# Mutations in a minibinder against a Salegentibacter restriction endonuclease

The target was a restriction endonuclease from Salegentibacter.

Target sequence: MVITRKKTLASSTLFPTEQSEVKPDEIFQDIFQSGNKKNPIKPLSIYDVDNLNPRLFEAFVAALYAKQGYQVYLTPFANDKGVDIVALNSQNNYLIQAKQSQSTVSNDAIQEVFTSKNYYSSHFSEDFQMTVLTNNKFGGSAKTLATSTNVELLDKDNLHSLLNEFPVSIKEVHQHEAQRLKRI

Starting binder sequence: MSEEEREDFLSLREILMLRLSSLADRVERYLETGDPAIAEEIREVFRAAEEVMREFLEEVREILREQ

Modelled complex:
């Protein structure tokens, strides 16, 4: 029900009571000697995200913000509030709409996040910065509206740079989708 | 095959399908528009798809060798 910086919803996940792991240095000593050939999970490229289904594109953006060090909440899918991801850290709180598009993004996406700001700010008693992120580009009307409403725009080039700096694997995308908040 | 190895193989398959779809979509747009910027993207996606396809096929060969 409530999206919050508090970890109340995260506390509903299974909570490991103890660590039964073998000490890391013992594990790594054996692995180095055996010549472990396990390949790392391949990160997504900018070319992969165009064809993620809509749920997974939102989860991808959540994973990307988590990689940057934010505490993230992925809102219920098809949320009428116009916000897909809430990203929090000690300095900034973001309301993010993830717009996967095959064409130039119009001003509708900016309007949706802007009208939702008061709801989130009031509900959580916090200030939020608004962001629209797309795998495509923004049209001139969208850029003009974003300037007047103080909405940050992150286009394909910005997304590409973020992905290069903060690699995200497809497994991480699925992990974030699995943690998507549910409607109450 | 371990559960982790199975997950890794399925992730490679998923990335392959994403890249092939991306390549096909860009080729279609290029045929419609002739935009040289799309042609450059096709070259980059082709190389990325080729790399993942090679890795995928090598995984299949390795599975067959273990039979």
């Amino acid at each position: 029900m409530v999206i919050t910086r508090k970890k109340t919803l995260a506390s509903s996940t299974l909570f490991p009571t103890e660590q039964s792991e073998v000490k890391p240095d013992e594990i790594f000593q054996d692995i180095f000697q055996s010549g472990n050939k396990k390949n790392p999970i391949k990160p997504l490229s900018i070319y992969d995200v165009d064809n993620l289904n809509p749920r997974l594109f939102e989860a991808f953006v959540a994973a990307l913000y988590a990689k940057q060090g934010y505490q993230v909440y992925l809102t219920p899918f098809a949320n009428d509030k116009g916000v897909d991801i809430v990203a929090l850290n000690s300095q900034n709180n973001y309301l993010i709409q993830a717009k996967q598009s095959q064409s130039t993004v119009s001003n509708d996406a900016i309007q949706e996040v802007f009208t939702s700001k008061n709801y989130y700010s009031s509900h959580f008693s916090e200030d939020f910065q608004m962001t629209v992120l797309t795998n495509n580009k923004f049209g001139g009307s969208a850029k003009t509206l974003a300037t007047s409403t103080n909405v940050e725009l992150l286009d394909k080039d910005n997304l590409h740079s973020l992905l290069n700096e903060f690699p995200v694997s497809i497994k991480e995308v699925h992990q974030h989708e699995a943690q998507r908040l549910k409607r109450i | 095959m371990s559960e982790e190895e199975r997950e890794d193989f399925l992730s490679l398959r998923e990335i392959l399908m994403l890249r092939l779809s991306s390549l096909a979509d860009r080729v279609e747009r290029y045929l419609e528009t002739g935009d040289p910027a799309i042609a450059e993207e096709i070259r980059e996606v082709f190389r990325a798809a080729e790399e993942v396809m090679r890795e995928f096929l090598e995984e299949v060969r390795e599975i067959l060798r273990e039979q």

No measurements were used here; all structures and outcomes were predicted.

## Helix 1 and the target surface around I170

In round 1, once I15L+A39G was introduced into the binder, the predicted interaction weakened. I15 on helix 1 had rested against target I170, whereas L15 only grazed target K42, L44 and D48 in a shifted pose. Position 39 made no lasting contact, but glycine there may have destabilized helix 2. The starting design remained the parent sequence, the best so far and the basis for the next round.

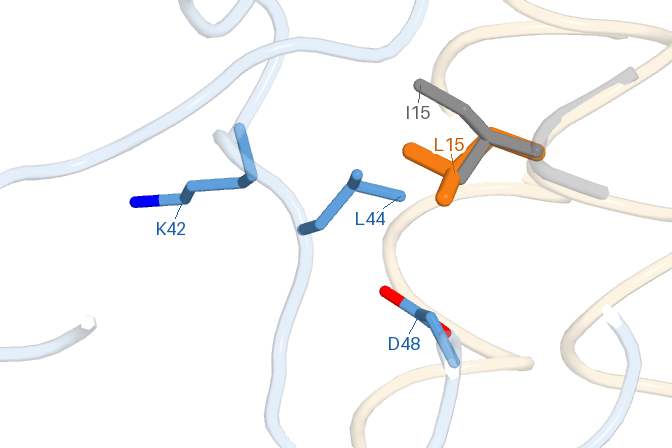
I15L near target K42, L44 and D48, with the old binder overlaid on the new pose (old side chain gray, new orange, target residues blue). These views use one predicted model apiece and draw its polar contacts as dashes; the discussion ignores those that don't recur across predictions.

Following E14L+R26D in round 2, the target was predicted to be bound far worse than by the parent sequence. Binder E14 had touched target I170 and hydrogen-bonded to H174, while binder R26 had formed a salt bridge with target D50. The variant could not be placed reliably. Leucine cannot supply that hydrogen bond and aspartate could repel D50, so either mutation may have contributed.

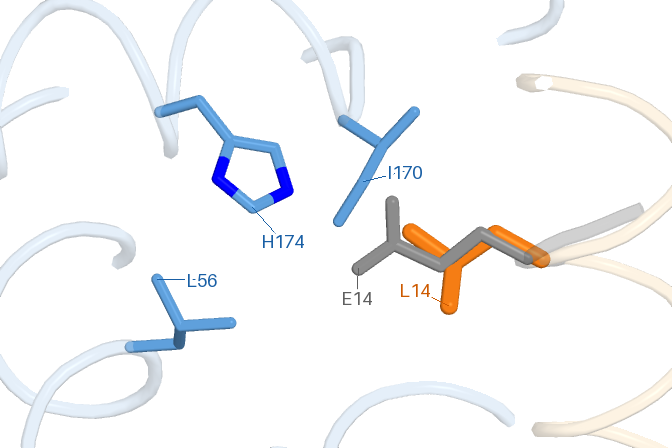
E14L overlaid on the earlier pose, with target L56, I170 and H174.

When the binder acquired D8A+E55H in round 3, the modelled complex was less stable. D8 had contacted target I41 and paired with K171, and alanine did neither. On helix 2, H55 still touched target K42 but lacked the salt bridge of E55. The pose shifted, and the loss of two acid–lysine pairs offered a plausible explanation.

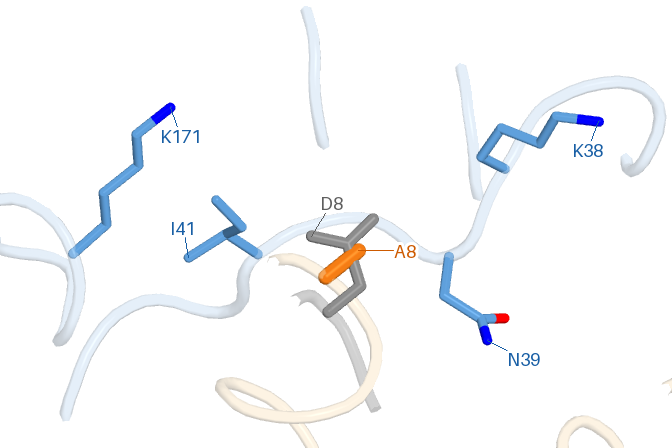
D8A with target K38, N39, I41 and K171.

Once I15E+L18Y was introduced in round 4, the predicted interaction weakened greatly, and no dependable binding arrangement emerged. In the parent sequence, I15 had met target I170, and L18 had nestled against target D48, N51 and L52. A charge in place of a hydrophobic contact, or a bulky ring in a space suited to leucine, could have disrupted the fit.

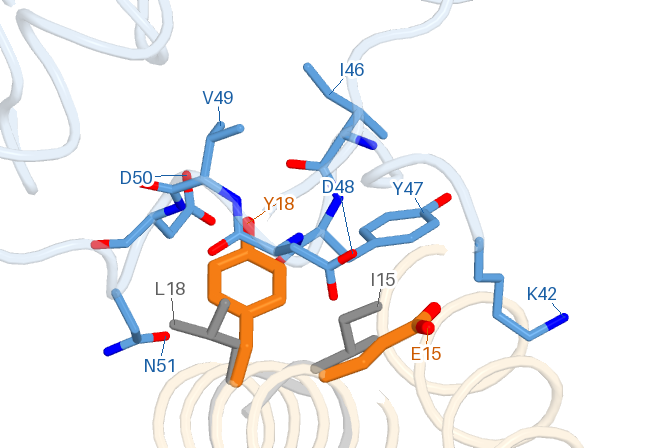
I15E+L18Y overlaid on the earlier pose, with target K42 and I46 through N51.

## Helix 2 and the target loop around K42

Following I15L+M53L+E55D in round 5, predicted binding was better than with the parent sequence, and the variant took its place. In a shifted pose, L15 lay against target K42 instead of I170, and the shorter D55 exchanged the K42 salt bridge for a hydrogen bond to target N39. Position 53 had no persistent contact before or after. Binder L12 also reached target I41, and binder E58 engaged target K38 and the N36 backbone. This broader hold on the loop may explain the gain, although no mutation was isolated and I15L had also appeared in the unfavorable round 1.

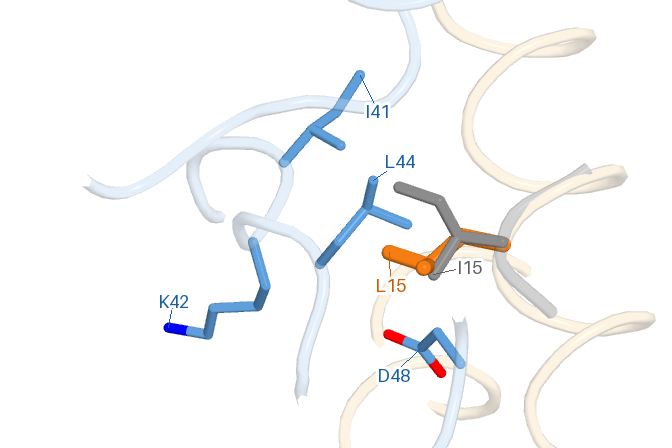
I15L with target I41, K42, L44 and D48, the old binder overlaid on the new pose.

With S11G+E51D+D55Q in round 6, the computed complex became less stable. G11 lost serine's contact with target K171, and Q55 lost the hydrogen bond to target N39, although D51 preserved a salt bridge to target K42. The binder moved, and its E58 released the target N36 backbone, suggesting a looser hold on the loop.

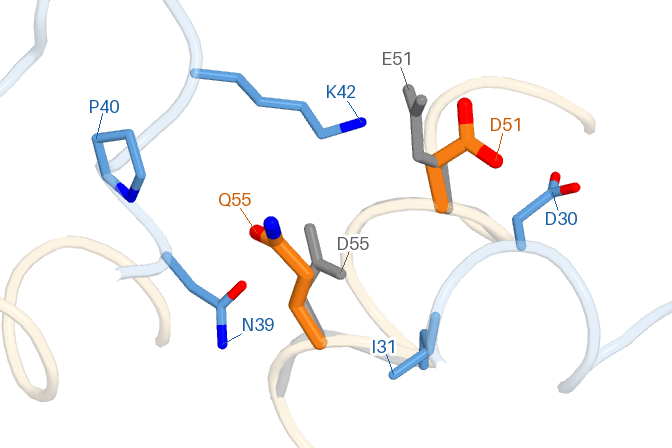
E51D+D55Q near target N39, P40 and K42, the old binder overlaid on the new pose.

## Helix 1 and the target surface around Y47 and N51

Once L18R+R19P was introduced in round 7, the predicted interaction weakened sharply, leaving the binder's position uncertain. Binder R19 had formed a salt bridge with target D48 and a hydrogen bond to the P43 backbone. Proline can replace neither and probably distorted helix 1, while arginine put a long, charged side chain where L18 had fitted against target D48, N51 and L52.

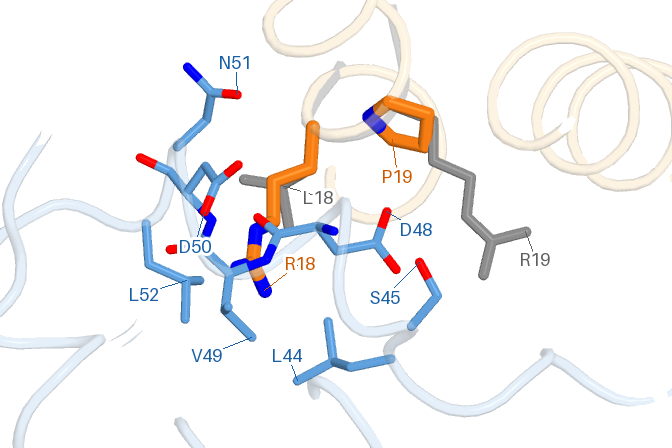
L18R+R19P overlaid on the earlier pose, with target L44, S45 and D48 through L52.

Following M17Q+S22A in round 8, the target was predicted to be bound better, and both mutations entered the parent sequence. A22 stayed against target Y47, although the hydrogen bonds of S22 to target Y47 and N51 disappeared. Position 17 had no regular partner in either form. The contacts did not explain the gain; alanine's preference for helices, or a more polar surface at position 17, may have helped.

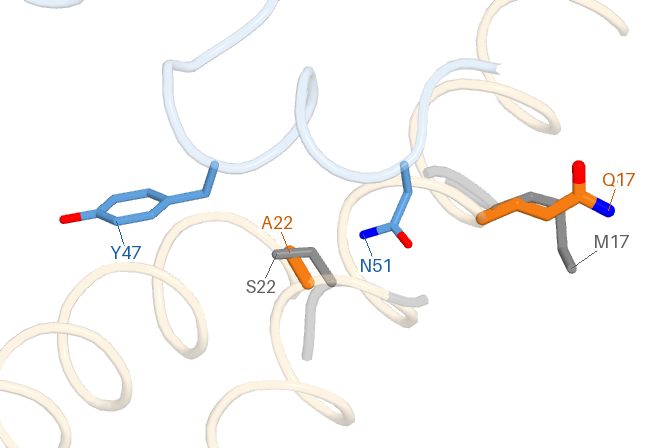
M17Q+S22A with target Y47 and N51.

When the binder acquired S11Y+L18N+L64E in round 9, the modelled complex was much less stable. Y11 reached target I41, I170 and H174 as well as K171, but N18 kept only target N51 among leucine's partners. On helix 2, E64 gave up the contacts of L64 with target F28 and F32. Replacing two leucines with polar residues may have outweighed anything the tyrosine added.

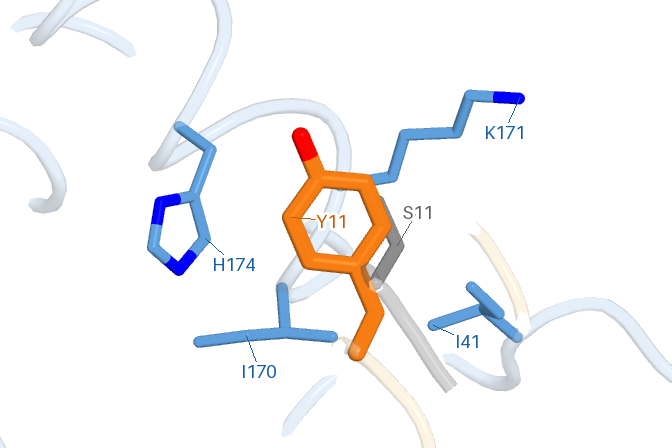
S11Y with target I41, I170, K171 and H174.

Once E7D+L18V was introduced in round 10, the predicted interaction weakened greatly. D7 lost only a marginal contact with target K171, and V18 retained leucine's partners. However, binder R19 lost its hydrogen bond to target P43, and binder A22 separated from target Y47. The shorter, β-branched valine may have changed how helix 1 was seated.

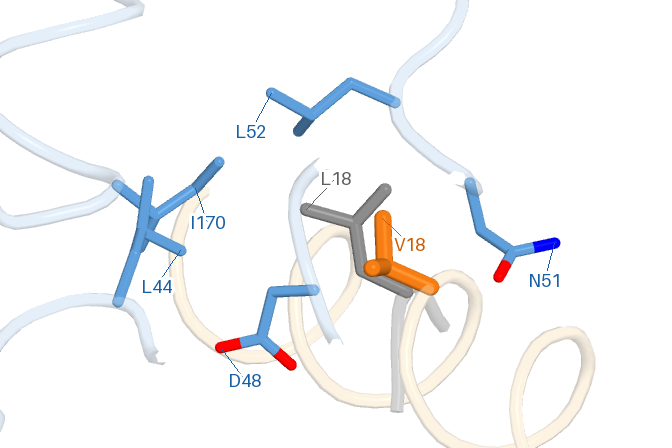
L18V with target L44, D48, N51, L52 and I170.

Following L12V+V45T in round 11, predicted binding surpassed that of the parent sequence, and both mutations were carried forward. V12 still met target I41, and T45 on helix 2 still met target Y47. Binder E51 regained a contact with target K42 that had been lost in round 8. These modest differences did not clearly account for the improvement.

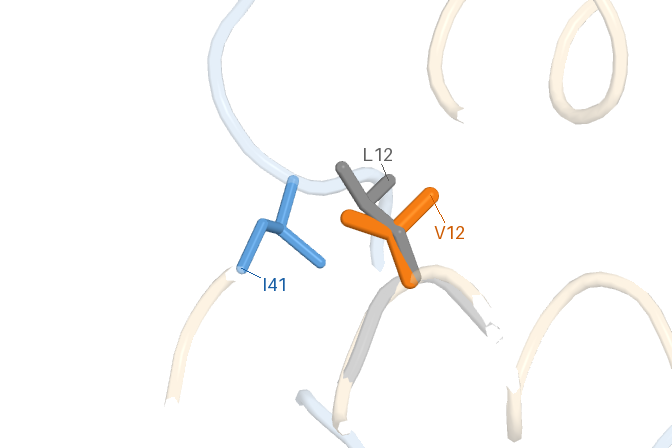
L12V with target I41.

With S21M+D25N in round 12, the computed complex was less stable. M21 touched target N51 as serine had, and N25 preserved the hydrogen bond to it, so the local contacts gave no clear explanation. Farther away, binder E58 lost contact with target K38.

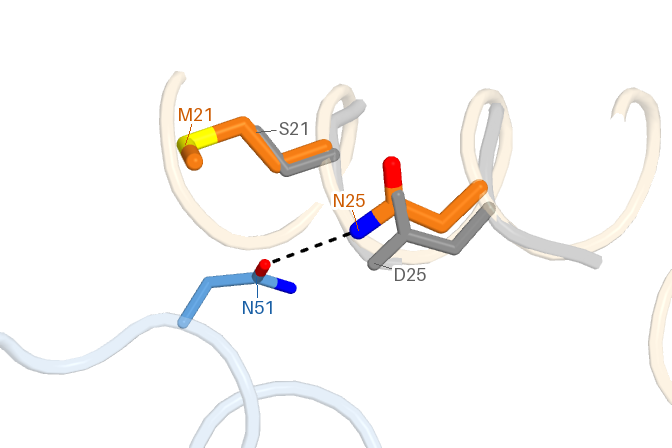
S21M+D25N with target N51.

## Helix 2 along target F28 to Y47

Once R19N+E58N was introduced in round 13, the predicted interaction weakened sharply. N19 hydrogen-bonded to target D48 but lost arginine's salt bridge and its bond to the target P43 backbone. N58 touched target G35 in place of N36 and K38. The pose shifted, and binder L64 left target F32. Asparagine probably lacked the reach or charge needed at one or both sites.

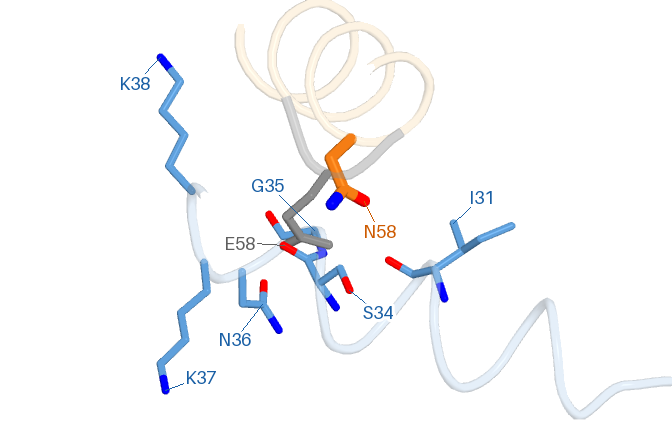
E58N with target I31 and S34 through K38.

Following L10Y+R26N+R61E in round 14, the target was predicted to be bound far worse than by the parent sequence. N26 lost the salt bridge to target D50 and only brushed Y47. Binder R61 had lain along target I31, F32 and G35, hydrogen-bonding to S34 and the I31 backbone, whereas E61 had no lasting partner. Position 10 stayed out of steady contact, making the lost arginines the likelier cause.

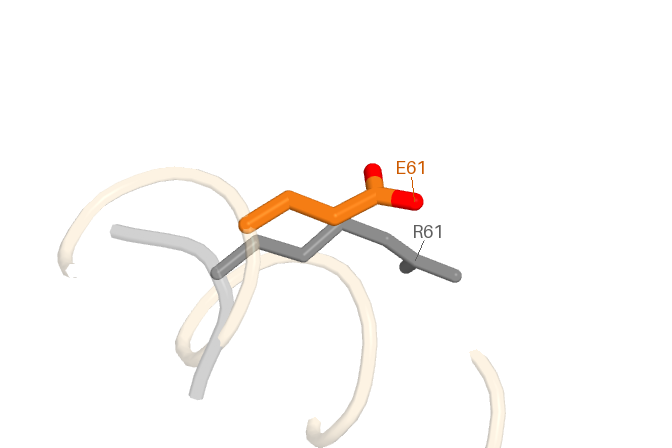
R61E with the old binder overlaid on the new pose and no target residue near enough to draw.

When the binder acquired E41M+E59L in round 15, the modelled complex was much less stable. M41 lost glutamate's contact with target Y47, and L59 could not maintain the salt bridge to target K38. Binder D8 also lost its salt bridge to K38, so leaving this lysine without those acidic partners may have been costly.

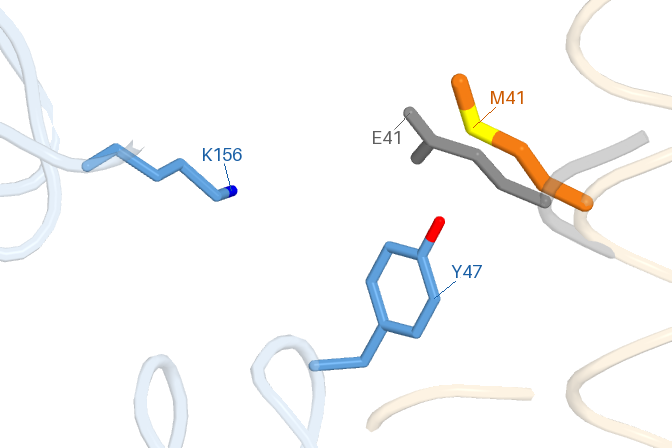
E41M with target Y47 and K156.

## The whole interface

The best design arose in round 11 and carried L12V+I15L+M17Q+S22A+V45T+M53L+E55D. It was predicted to bind far better than the starting design, with a confidently modelled interface.

Final binder sequence: MSEEEREDFLSVRELLQLRLSALADRVERYLETGDPAIAEEIRETFRAAEEVLRDFLEEVREILREQ

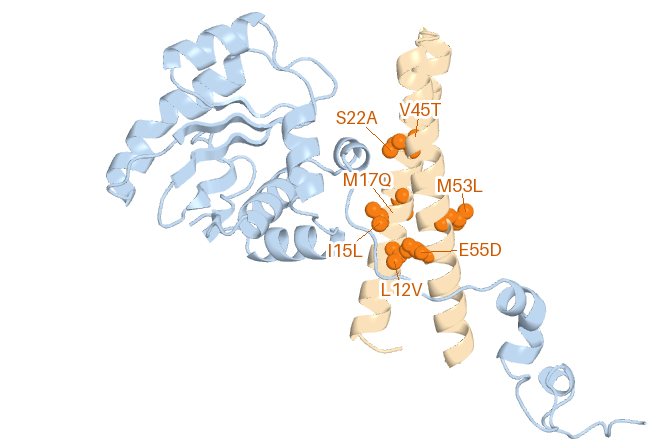
The final complex, with the target pale blue, the binder pale orange and side chains that differ from the start as orange spheres.

Because mutations always came in groups, preferences at single positions remained inferences. On binder helix 1, the predictions favored leucine at 18 against target D48, N51 and L52; every variant that replaced it fared far worse. They also favored arginines at 19 and 26 for target D48 and D50, aspartate at 8 for target K38 and K171, and glutamate at 14 for target H174. Aliphatic V12, L15 and A22 suited target I41, K42 and Y47, respectively.

On helix 2, the predictions favored acidic residues at 51, 55, 58 and 59 along the target's lysine-rich loop, with binder E41, E44 and T45 around target Y47. Arginine at 61 and leucine at 64 covered the target's hydrophobic F28, I31 and F32. The predictions disfavored glycine or proline within the helices, polar replacements for the contacting leucines, and neutralizing or reversing the charges that formed salt bridges.